# Side-chain changes in an antibody Fv against a bacterial thioesterase-like protein

Target sequence: MKTESLMPGLTRTQTYETGERMRATQLQSDVFSTPAMIGLMEGTCVRLTEPFLDENEQTVGIHVDVYHTAATKIGQSVTITAELLEVKGNKIRYAVTAKNDSGTQIGHGTHWRAVINTKKFSKE

Starting Fv, heavy-chain and light-chain variable domains: VH: QVQLVQSGAEVKKPGASVKVSCKASGYTITDYIMNWMRQAPGQGLEWMGWIFALNGKITYADKFQGRVTFTLDTSISTAYMELSRLRSDDTAVYYCARNGSPSESPLVPTIWGQGTLVTVSS VL: DVVMTQSPLSLPVTLGQPASISCRSSQSLQRGLGLIYLHWYLQKPGQSPQLLIYEASQRFSGVPDRFSGSGSGTDFTLKISRVEAEDVGVYYCMQTYNGKYTFGQGTKLEIK

In silico complex, binder last:
């Protein structure tokens, strides 16, 4: 694993439009779900660090510790910020936040991902 | 302003090598992935690989592995692509193109050089 | 390598009418909800390629809103709601899955 270039303080901010696949199904409402927020947070963390990984490396999620603190109506946008906090061996810790169109922070917490070596498909 | 300015057109014989330069201005060349692509006359785009000096990583497309070398000279903010053992089917326009940094979106080529025509003929 | 297949390869369109270009990959380009590794470029005649859509549906800065992208998994579509004369050129889909990039063959859009 090559993580020496993963420097604490790196951030990525990305805005996502919410849609039907992101709706909280148990509420019968147009509310953006907690699992969807977590999925977008994970995706943003992956994008932040993937340029530093080898072609045979990727990250997998191993821990999520987040709060979903305000509702968002489906159809609004959600903006995710991921920040690299630390690298410990093959593990990377991120801070994550989410905001809606109103500027309200709707979620925050931390996320751990582990760098794994994937086998490259070979024709030999 | 961010710019990538490439070296001029070249004519080469089969078996030779070519080294195309790409001078970057308006940003720190080590902080961004630099790609190389080519396009044969009348054909589609073909990715050759990228270099990311911040972490020292280089990735070559399998097709070019063993024939292509990417280097940087950070003192003059210039990227180089060298292709060896040229064949007539290496005749193409060669492009350098920069991605965004890990913190900037998008993480794909967004700033392109003007292209360098390399003609391989006997 | 991931193979990218575009359809159609030639697309004559009447000015002001919609256009649609399909791109299919040989493997999924999606890693969960927000991770899609499919992008669209336009190369106008005599120009370097320019980014239109990244991550399947994200419009790049300065790209008119008549351009939209959609799709997931292996099937992706670029749409132009009303074709203008400046939209002429060759459209490429491109994947960045696993850090090795692959372009589709290109779709040449022409005004008929």
């Amino acid at each position: 694993m090559k993580t020496e270039s993963l420097m604490p303080g790196l951030t990525r901010t990305q805005t996502y439009e919410t849609g039907e696949r992101m709706r909280a199904t148990q509420l019968q409402s147009d509310v953006f779900s907690t699992p969807a927020m977590i999925g977008l947070m994970e995706g943003t963390c992956v994008r932040l660090t993937e340029p530093f990984l080898d072609e045979n490396e990727q990250t997998v999620g191993i821990h999520v510790d987040v709060y979903h603190t305000a509702a968002t109506k489906i159809g609004q946008s959600v903006t995710i910020t991921a920040e690299l906090l630390e690298v410990k061996g093959n593990k990377i810790r991120y801070a994550v936040t989410a905001k809606n169109d109103s500027g309200t922070q709707i979620g925050h917490g931390t996320h751990w991902r582990a760098v794994i070596n994937t086998k490259k498909f070979s024709k030999e | 302003q961010v710019q990538l300015v490439q070296s001029g057109a070249e004519v080469k014989k089969p078996g030779a090598s070519v080294k195309v330069s790409c001078k970057a201005s308006g940003y720190t060349i080590t902080d961004y992935i630099m790609n190389w692509m080519r396009q044969a006359p009348g054909q589609g785009l073909e990715w050759m690989g990228w270099i990311f000096a911040l972490n020292g990583k280089i990735t070559y497309a399998d097709k070019f592995q063993g024939r292509v070398t990417f280097t940087l000279d950070t003192s003059i903010s210039t990227a180089y692509m060298e292709l060896s053992r040229l064949r007539s089917d290496d005749t193409a326009v060669y492009y350098c193109a920069r991605n965004g940094s890990p913190s900037e979106s998008p993480l794909v080529p967004t700033i392109w050089g003007q292209g360098t025509l390399v003609t391989v003929s006997s | 390598d991931v193979v990218m297949t575009q359809s159609p390869l030639s697309l004559p369109v009447t000015l002001g009418q919609p256009a649609s270009i399909s791109c299919r990959s040989s493997q999924s380009l999606q890693r969960g909800l927000g991770l899609i590794y499919l992008h669209w470029y336009l190369q106008k005649p005599g120009q370097s390629p320019q980014l239109l859509i990244y991550e399947a549906s994200q419009r790049f800065s300065g790209v008119p809103d008549r351009f939209s992208g959609s799709g997931s998994g292996t099937d992706f579509t670029l749409k132009i709601s009303r074709v203008e004369a400046e939209d002429v050129g060759v459209y490429y889909c491109m994947q960045t899955y696993n850090g090795k990039y692959t372009f589709g063959q290109g779709t040449k859009l022409e005004i008929k």

The target was a bacterial fluoroacetyl-CoA-specific thioesterase-like domain-containing protein. The site included a helical stretch carrying target V46, R47, L48, E50, P51 and F52, along with a strand carrying target R12, T13 and Q14. Numbering here is sequential along each chain and follows no antibody scheme.

All structures and changes in binding were computed, and none was measured. Each round made one change to the parent, meaning the best design up to that point, and a change was carried forward only if it was predicted to be an improvement.

## The heavy-chain loops CDR-H3 and CDR-H2

Round 1 changed S to P at position 105 of the heavy chain, in CDR-H3, where the serine had formed a hydrogen bond with target R12. It seemed from the prediction that this variant bound far less strongly than the parent. No reliable complex emerged, so there were no new contacts to inspect. Proline has neither a hydroxyl nor a backbone NH and restricts the backbone's shape, which may have disturbed how the loop met the target strand.

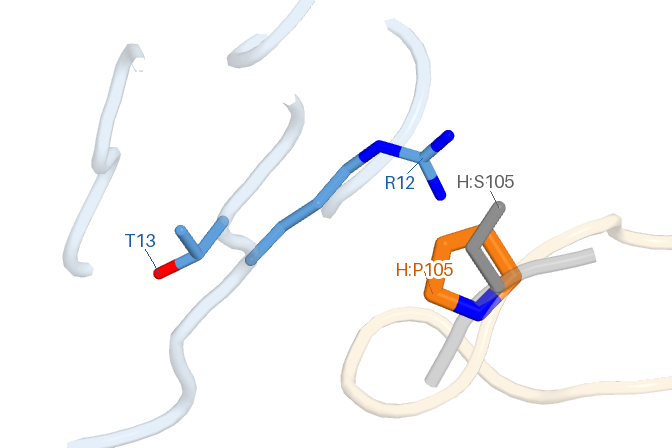
Heavy-chain S to P at position 105 near target R12 and T13, with the old side chain gray, the new one orange and target residues blue, as in every close-up. Throughout, dashed lines are the polar contacts of just the one model drawn; the text counts only contacts that most of the models share.

Round 2 changed N to A at position 55 of the heavy chain, in CDR-H2. The asparagine had only grazed target S5, P51 and F52. Honestly, the alanine mutant looked like an improvement in the model, and it became the parent.

Heavy-chain A55 sat against target F52, and heavy-chain K57 gained a hydrogen bond to the backbone of target L53, while heavy-chain P102 and L107 lost their packing with target P51. A methyl group probably suited the aromatic ring better than an amide, which is costly to strip of water when it has no hydrogen-bond partner.

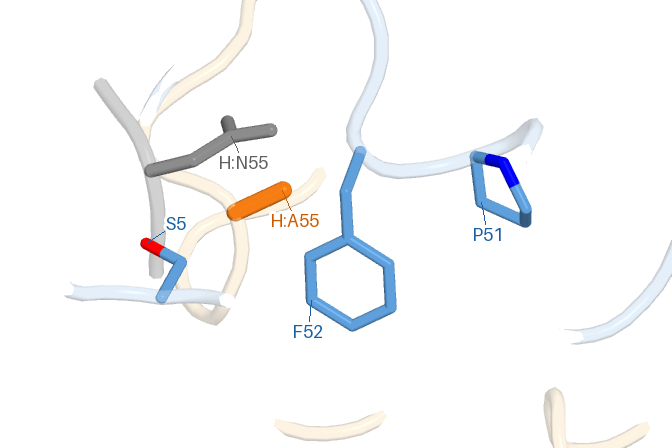
Heavy-chain N to A at position 55, with target S5, P51 and F52.

Round 3 changed A to L at position 55 of the heavy chain, replacing the methyl that rested on target F52. In comparison to the parent, the leucine variant showed a large loss of predicted affinity. It could not be placed on the target with any certainty. Both side chains are nonpolar, so the likely problem was lack of room.

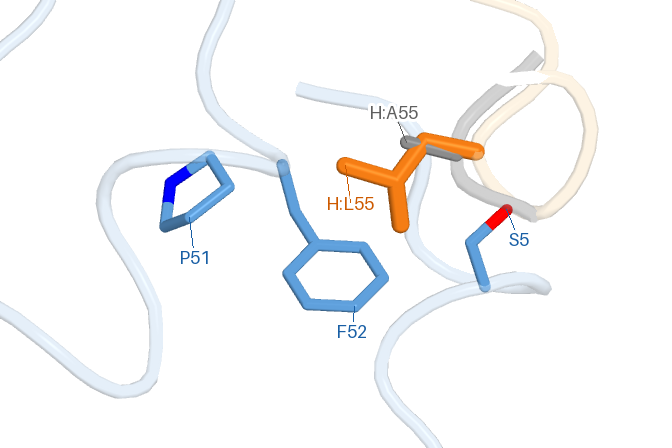
Heavy-chain A to L at position 55, overlaid on the parent's pose beside target S5, P51 and F52.

Round 4 changed S to W at position 105 of the heavy chain. In this parent the serine made only glancing contact with target R12 and Q14. The predicted outcome was a large loss of affinity, with no dependable binding geometry. Taken with the proline result, this suggested that the loop needed a small residue with an unrestricted backbone here, even when that residue touched little.

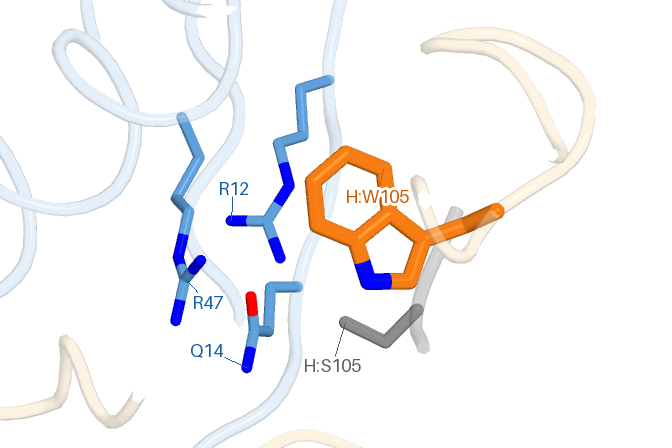
Heavy-chain S to W at position 105, with target R12, Q14 and R47.

## The polar contacts of CDR-L1 and CDR-H2

Round 5 changed R to D at position 31 of the light chain, in CDR-L1. The arginine had formed a salt bridge with target E50 and had both leaned on and hydrogen-bonded to target Q58. The change was predicted to render the Fv a much weaker binder, and its placement became uncertain. Aspartate was probably too short to keep those contacts, and its negative charge could have repelled target E50.

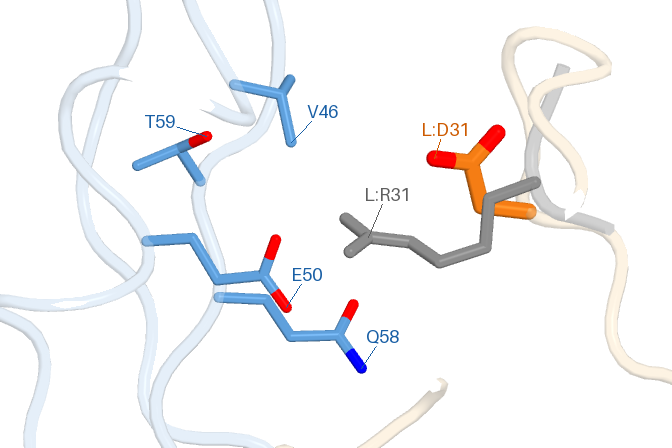
Light-chain R to D at position 31, with target V46, E50, Q58 and T59.

Round 6 changed K to L at position 57 of the heavy chain, where the lysine had hydrogen-bonded to the backbone of target L53. Against the parent, the computed binding came out far worse. The model settled on no convincing complex. A leucine side chain cannot donate a hydrogen bond, so it may have covered polar backbone groups without giving them a partner.

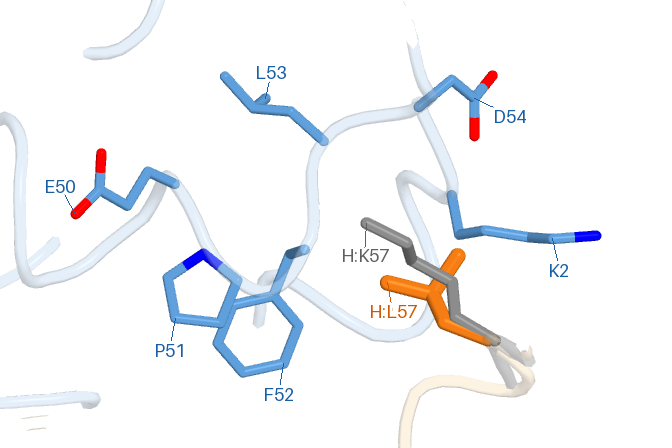
Heavy-chain K to L at position 57, overlaid on the parent's pose near target K2 and E50 through D54.

Round 7 changed Y to R at position 37 of the light chain, in CDR-L1. The tyrosine had lain against target E50 and hydrogen-bonded to it. The arginine variant seemed, by prediction, to bind far less strongly than the parent, and it yielded no trustworthy structure of the complex. Arginine beside a glutamate might sound attractive, but target R47 was also close. Repulsion from that residue, or loss of the rigid ring that positioned the hydroxyl, could have been responsible.

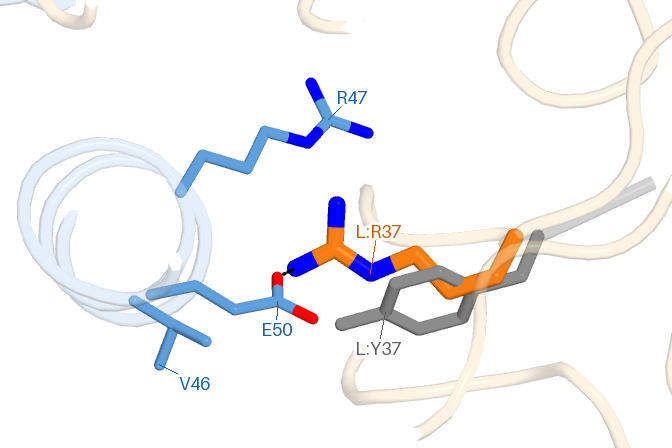
Light-chain Y to R at position 37, with target V46, R47 and E50.

Round 8 changed K to N at position 57 of the heavy chain, again replacing the lysine that bonded to the backbone of target L53. Frankly, the prediction looked like a wash, and the parent kept its lysine.

The asparagine hydrogen-bonded to target K2 and to the backbone of target P51, F52 and L53, while heavy-chain D62 came near the similarly charged target E55. A neutral polar group could apparently do the lysine's job. The added bonds brought no predicted gain, perhaps because that repulsion or the cost of displacing water offset them.

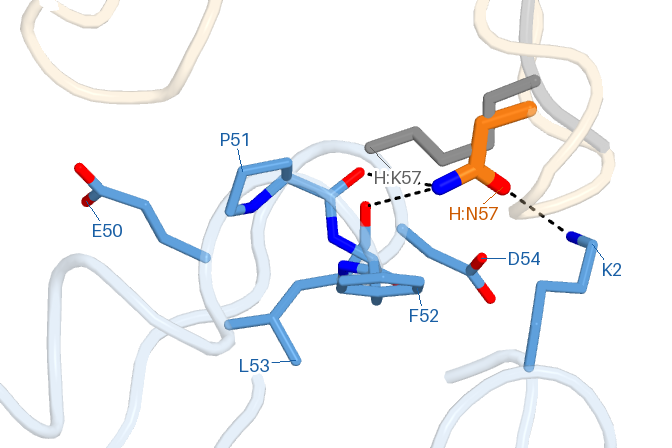
Heavy-chain K to N at position 57, with target K2 and E50 through D54.

## The heavy chain around target F52 and R12

Round 9 changed A to E at position 55 of the heavy chain, where the alanine touched target F52. Compared with the parent, the glutamate variant showed a steep drop in computed affinity, and its bound arrangement was left unresolved. A longer, charged group probably fitted poorly in a tight nonpolar spot. Alanine, the smallest residue tried there, had now outranked asparagine, leucine and glutamate.

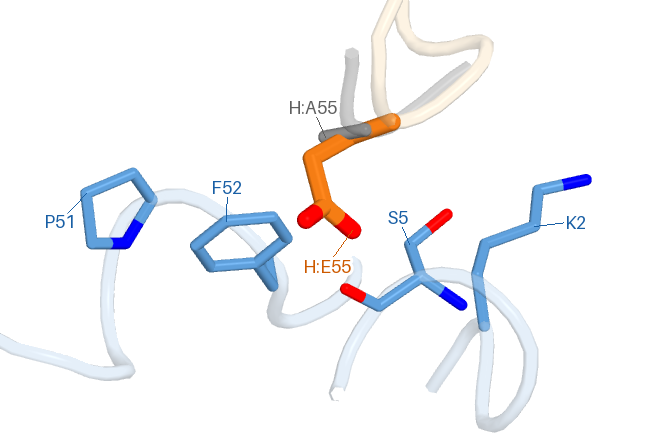
Heavy-chain A to E at position 55, overlaid on the parent's pose with target K2, S5, P51 and F52.

Round 10 changed P to I at position 102 of the heavy chain, in CDR-H3. In this parent the proline's backbone hydrogen-bonded to target R12. The predicted outcome was a gain of affinity, and this variant became the parent.

Heavy-chain I102 kept that bond and added packing against target F52, and heavy-chain S105 gained a backbone hydrogen bond to target R12. The branched side chain probably reached the hydrophobic patch more fully, though releasing the proline's constraint may also have helped the loop settle.

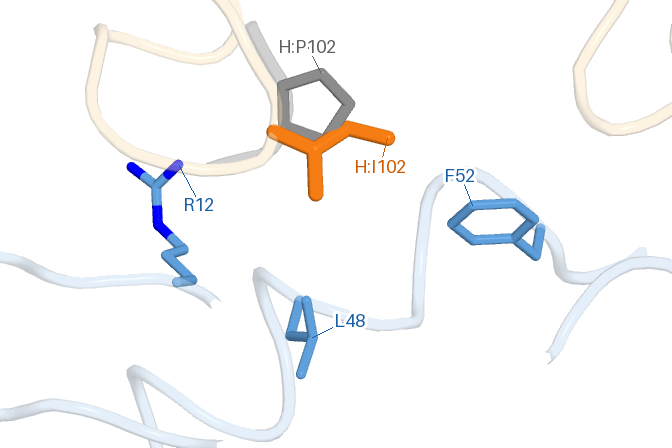
Heavy-chain P to I at position 102, with target R12, L48 and F52.

Round 11 changed L to R at position 107 of the heavy chain, also in CDR-H3. The leucine had nestled against target R12 and R47. In the prediction, this rendered the Fv far poorer at binding, with no well-defined docking position. Arginines offer methylene groups and flat faces that a leucine can rest on, whereas another arginine probably crowded positive charges together.

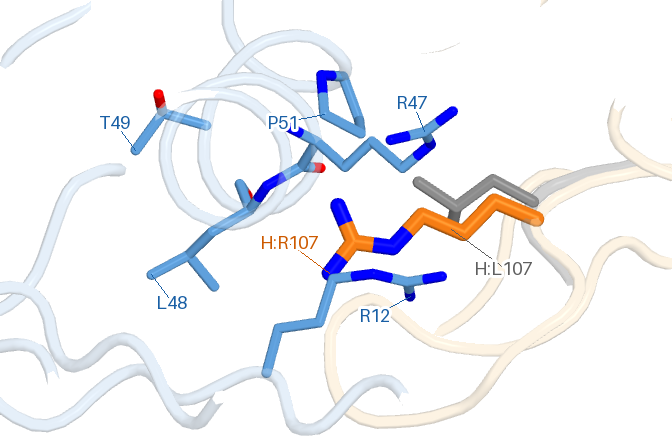
Heavy-chain L to R at position 107, overlaid on the parent's pose with target R12, R47, L48, T49 and P51.

## CDR-L1 along the target helix

Round 12 changed L to R at position 35 of the light chain, where the leucine had covered target G43, V46 and R47. With the parent as reference, modelled binding was far worse, and the complex was too uncertain to read contacts from. A glycine leaves a shallow hollow on a helix, which the leucine plausibly filled. Arginine would likely have buried a charge there, right beside target R47.

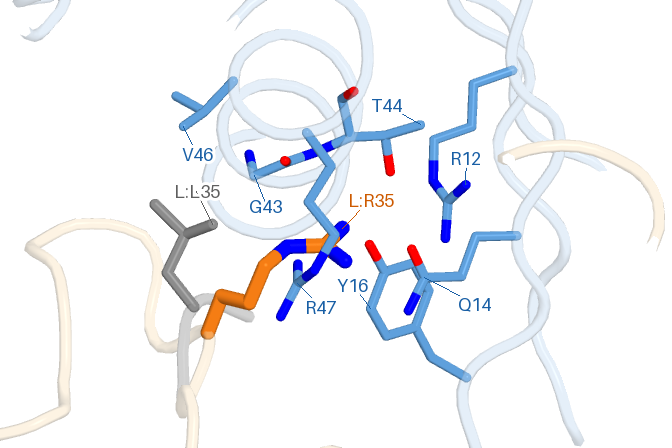
Light-chain L to R at position 35, overlaid on the parent's pose with target residues including G43, V46 and R47.

Round 13 changed G to D at position 34 of the light chain. The glycine had just brushed target Y16, L40 and R47. This variant appeared in the model to bind about as strongly as the parent, so the glycine stayed. Light-chain D34 rested on target L40 and made a backbone hydrogen bond to target R47, but light-chain L33 lost its packing with target M22 and L40. The gains and losses may simply have cancelled.

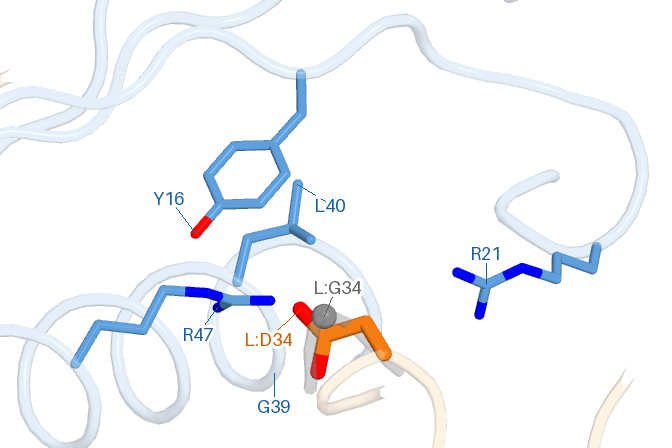
Light-chain G to D at position 34, with target Y16, R21, G39, L40 and R47.

## Heavy-chain bonds to the target backbone

Round 14 changed S to E at position 103 of the heavy chain, in CDR-H3, where the serine's backbone had hydrogen-bonded to the backbone of target T13. Honestly, predicted binding looked about the same, and the change was not kept. Glutamate made the same bond. Because that contact used only main-chain atoms, the side chain probably mattered little.

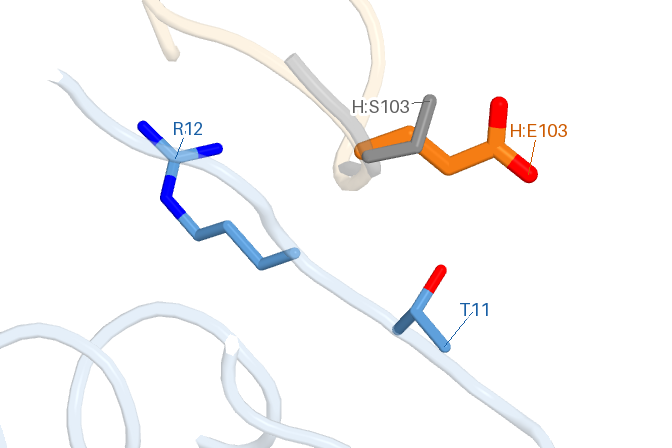
Heavy-chain S to E at position 103, with target T11 and R12.

Round 15 changed K to W at position 57 of the heavy chain. The lysine by then lay against target F52 and L53 and still bonded to the latter's backbone. Relative to the parent, the tryptophan variant showed a large loss of predicted affinity, and no credible bound structure was found. With leucine also disfavored and asparagine tolerated, the position seemed to need a slim polar donor. Tryptophan has an NH, but its bulky ring may have kept that group out of reach.

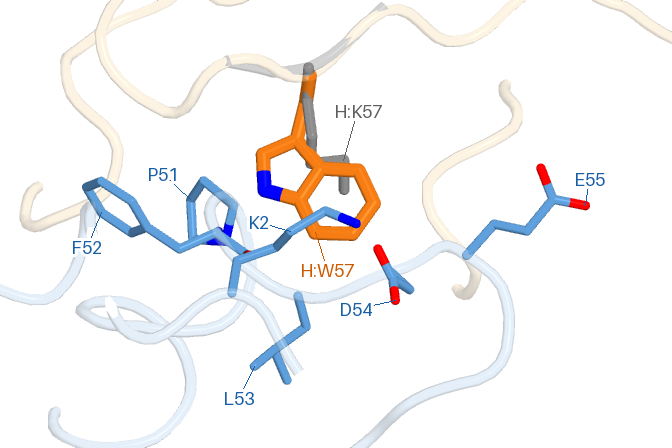
Heavy-chain K to W at position 57, overlaid on the parent's pose near target K2 and P51 through E55.

## The light-chain loop CDR-L3

Round 16 changed T to D at position 96 of the light chain, where the threonine had made no consistent contact with the target. The prediction was a gain of affinity, and the change was kept.

Light-chain D96 formed a salt bridge with target R47, although it also lay near the negative charge of target E50. Elsewhere, light-chain R31 gained packing with target V46, and light-chain Q58 with target Y16. Light-chain L33 left target M22, A36 and L40 for target P35. The salt bridge probably outweighed the repulsion, but these other shifts may have contributed.

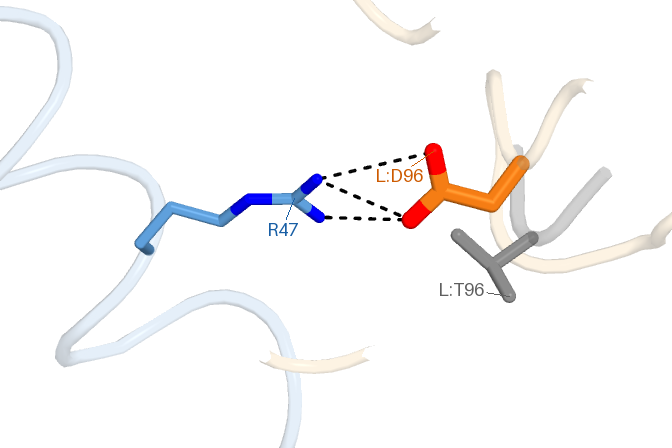
Light-chain T to D at position 96, with target R47.

## The whole interface

The best design carried N to A at position 55 and P to I at position 102 of the heavy chain, plus T to D at position 96 of the light chain. It was predicted to bind far better than the starting Fv, and its interface was modelled with confidence.

Best Fv: VH: QVQLVQSGAEVKKPGASVKVSCKASGYTITDYIMNWMRQAPGQGLEWMGWIFALAGKITYADKFQGRVTFTLDTSISTAYMELSRLRSDDTAVYYCARNGSISESPLVPTIWGQGTLVTVSS VL: DVVMTQSPLSLPVTLGQPASISCRSSQSLQRGLGLIYLHWYLQKPGQSPQLLIYEASQRFSGVPDRFSGSGSGTDFTLKISRVEAEDVGVYYCMQDYNGKYTFGQGTKLEIK

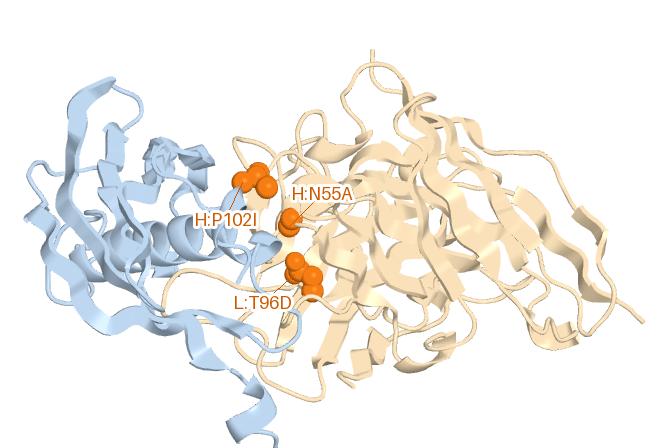
The final complex, with the target pale blue, the Fv pale orange and the side chains that differ from the start as orange spheres.

## What this target wanted from a binder

At the hydrophobic patch of target L48, P51 and F52, the predictions favored nonpolar side chains sized to the space: a small alanine at heavy-chain 55 and a branched isoleucine at heavy-chain 102. Heavy-chain F52 and L54 also lined this patch, though neither was varied.

Around target R47, they favored leucine over arginine at heavy-chain 107 and light-chain 35, and an acidic partner at light-chain 96, alongside the existing salt bridge from light-chain E55. Nearby they favored keeping light-chain Y37, which bonded to target E50, and light-chain R31, which ended up against target V46, Q58 and T59.

Along the target backbone near L53, the predictions favored a polar donor at heavy-chain 57, either lysine or asparagine. Beside target R12 they favored serine at heavy-chain 105. Heavy-chain 103 and light-chain 34 accepted acidic residues without predicted benefit.

The changes to avoid, by these predictions, were added positive charge near target R12 and R47, charge reversal at light-chain 31, larger side chains at heavy-chain 55, hydrophobic bulk at heavy-chain 57, and proline or tryptophan at heavy-chain 105.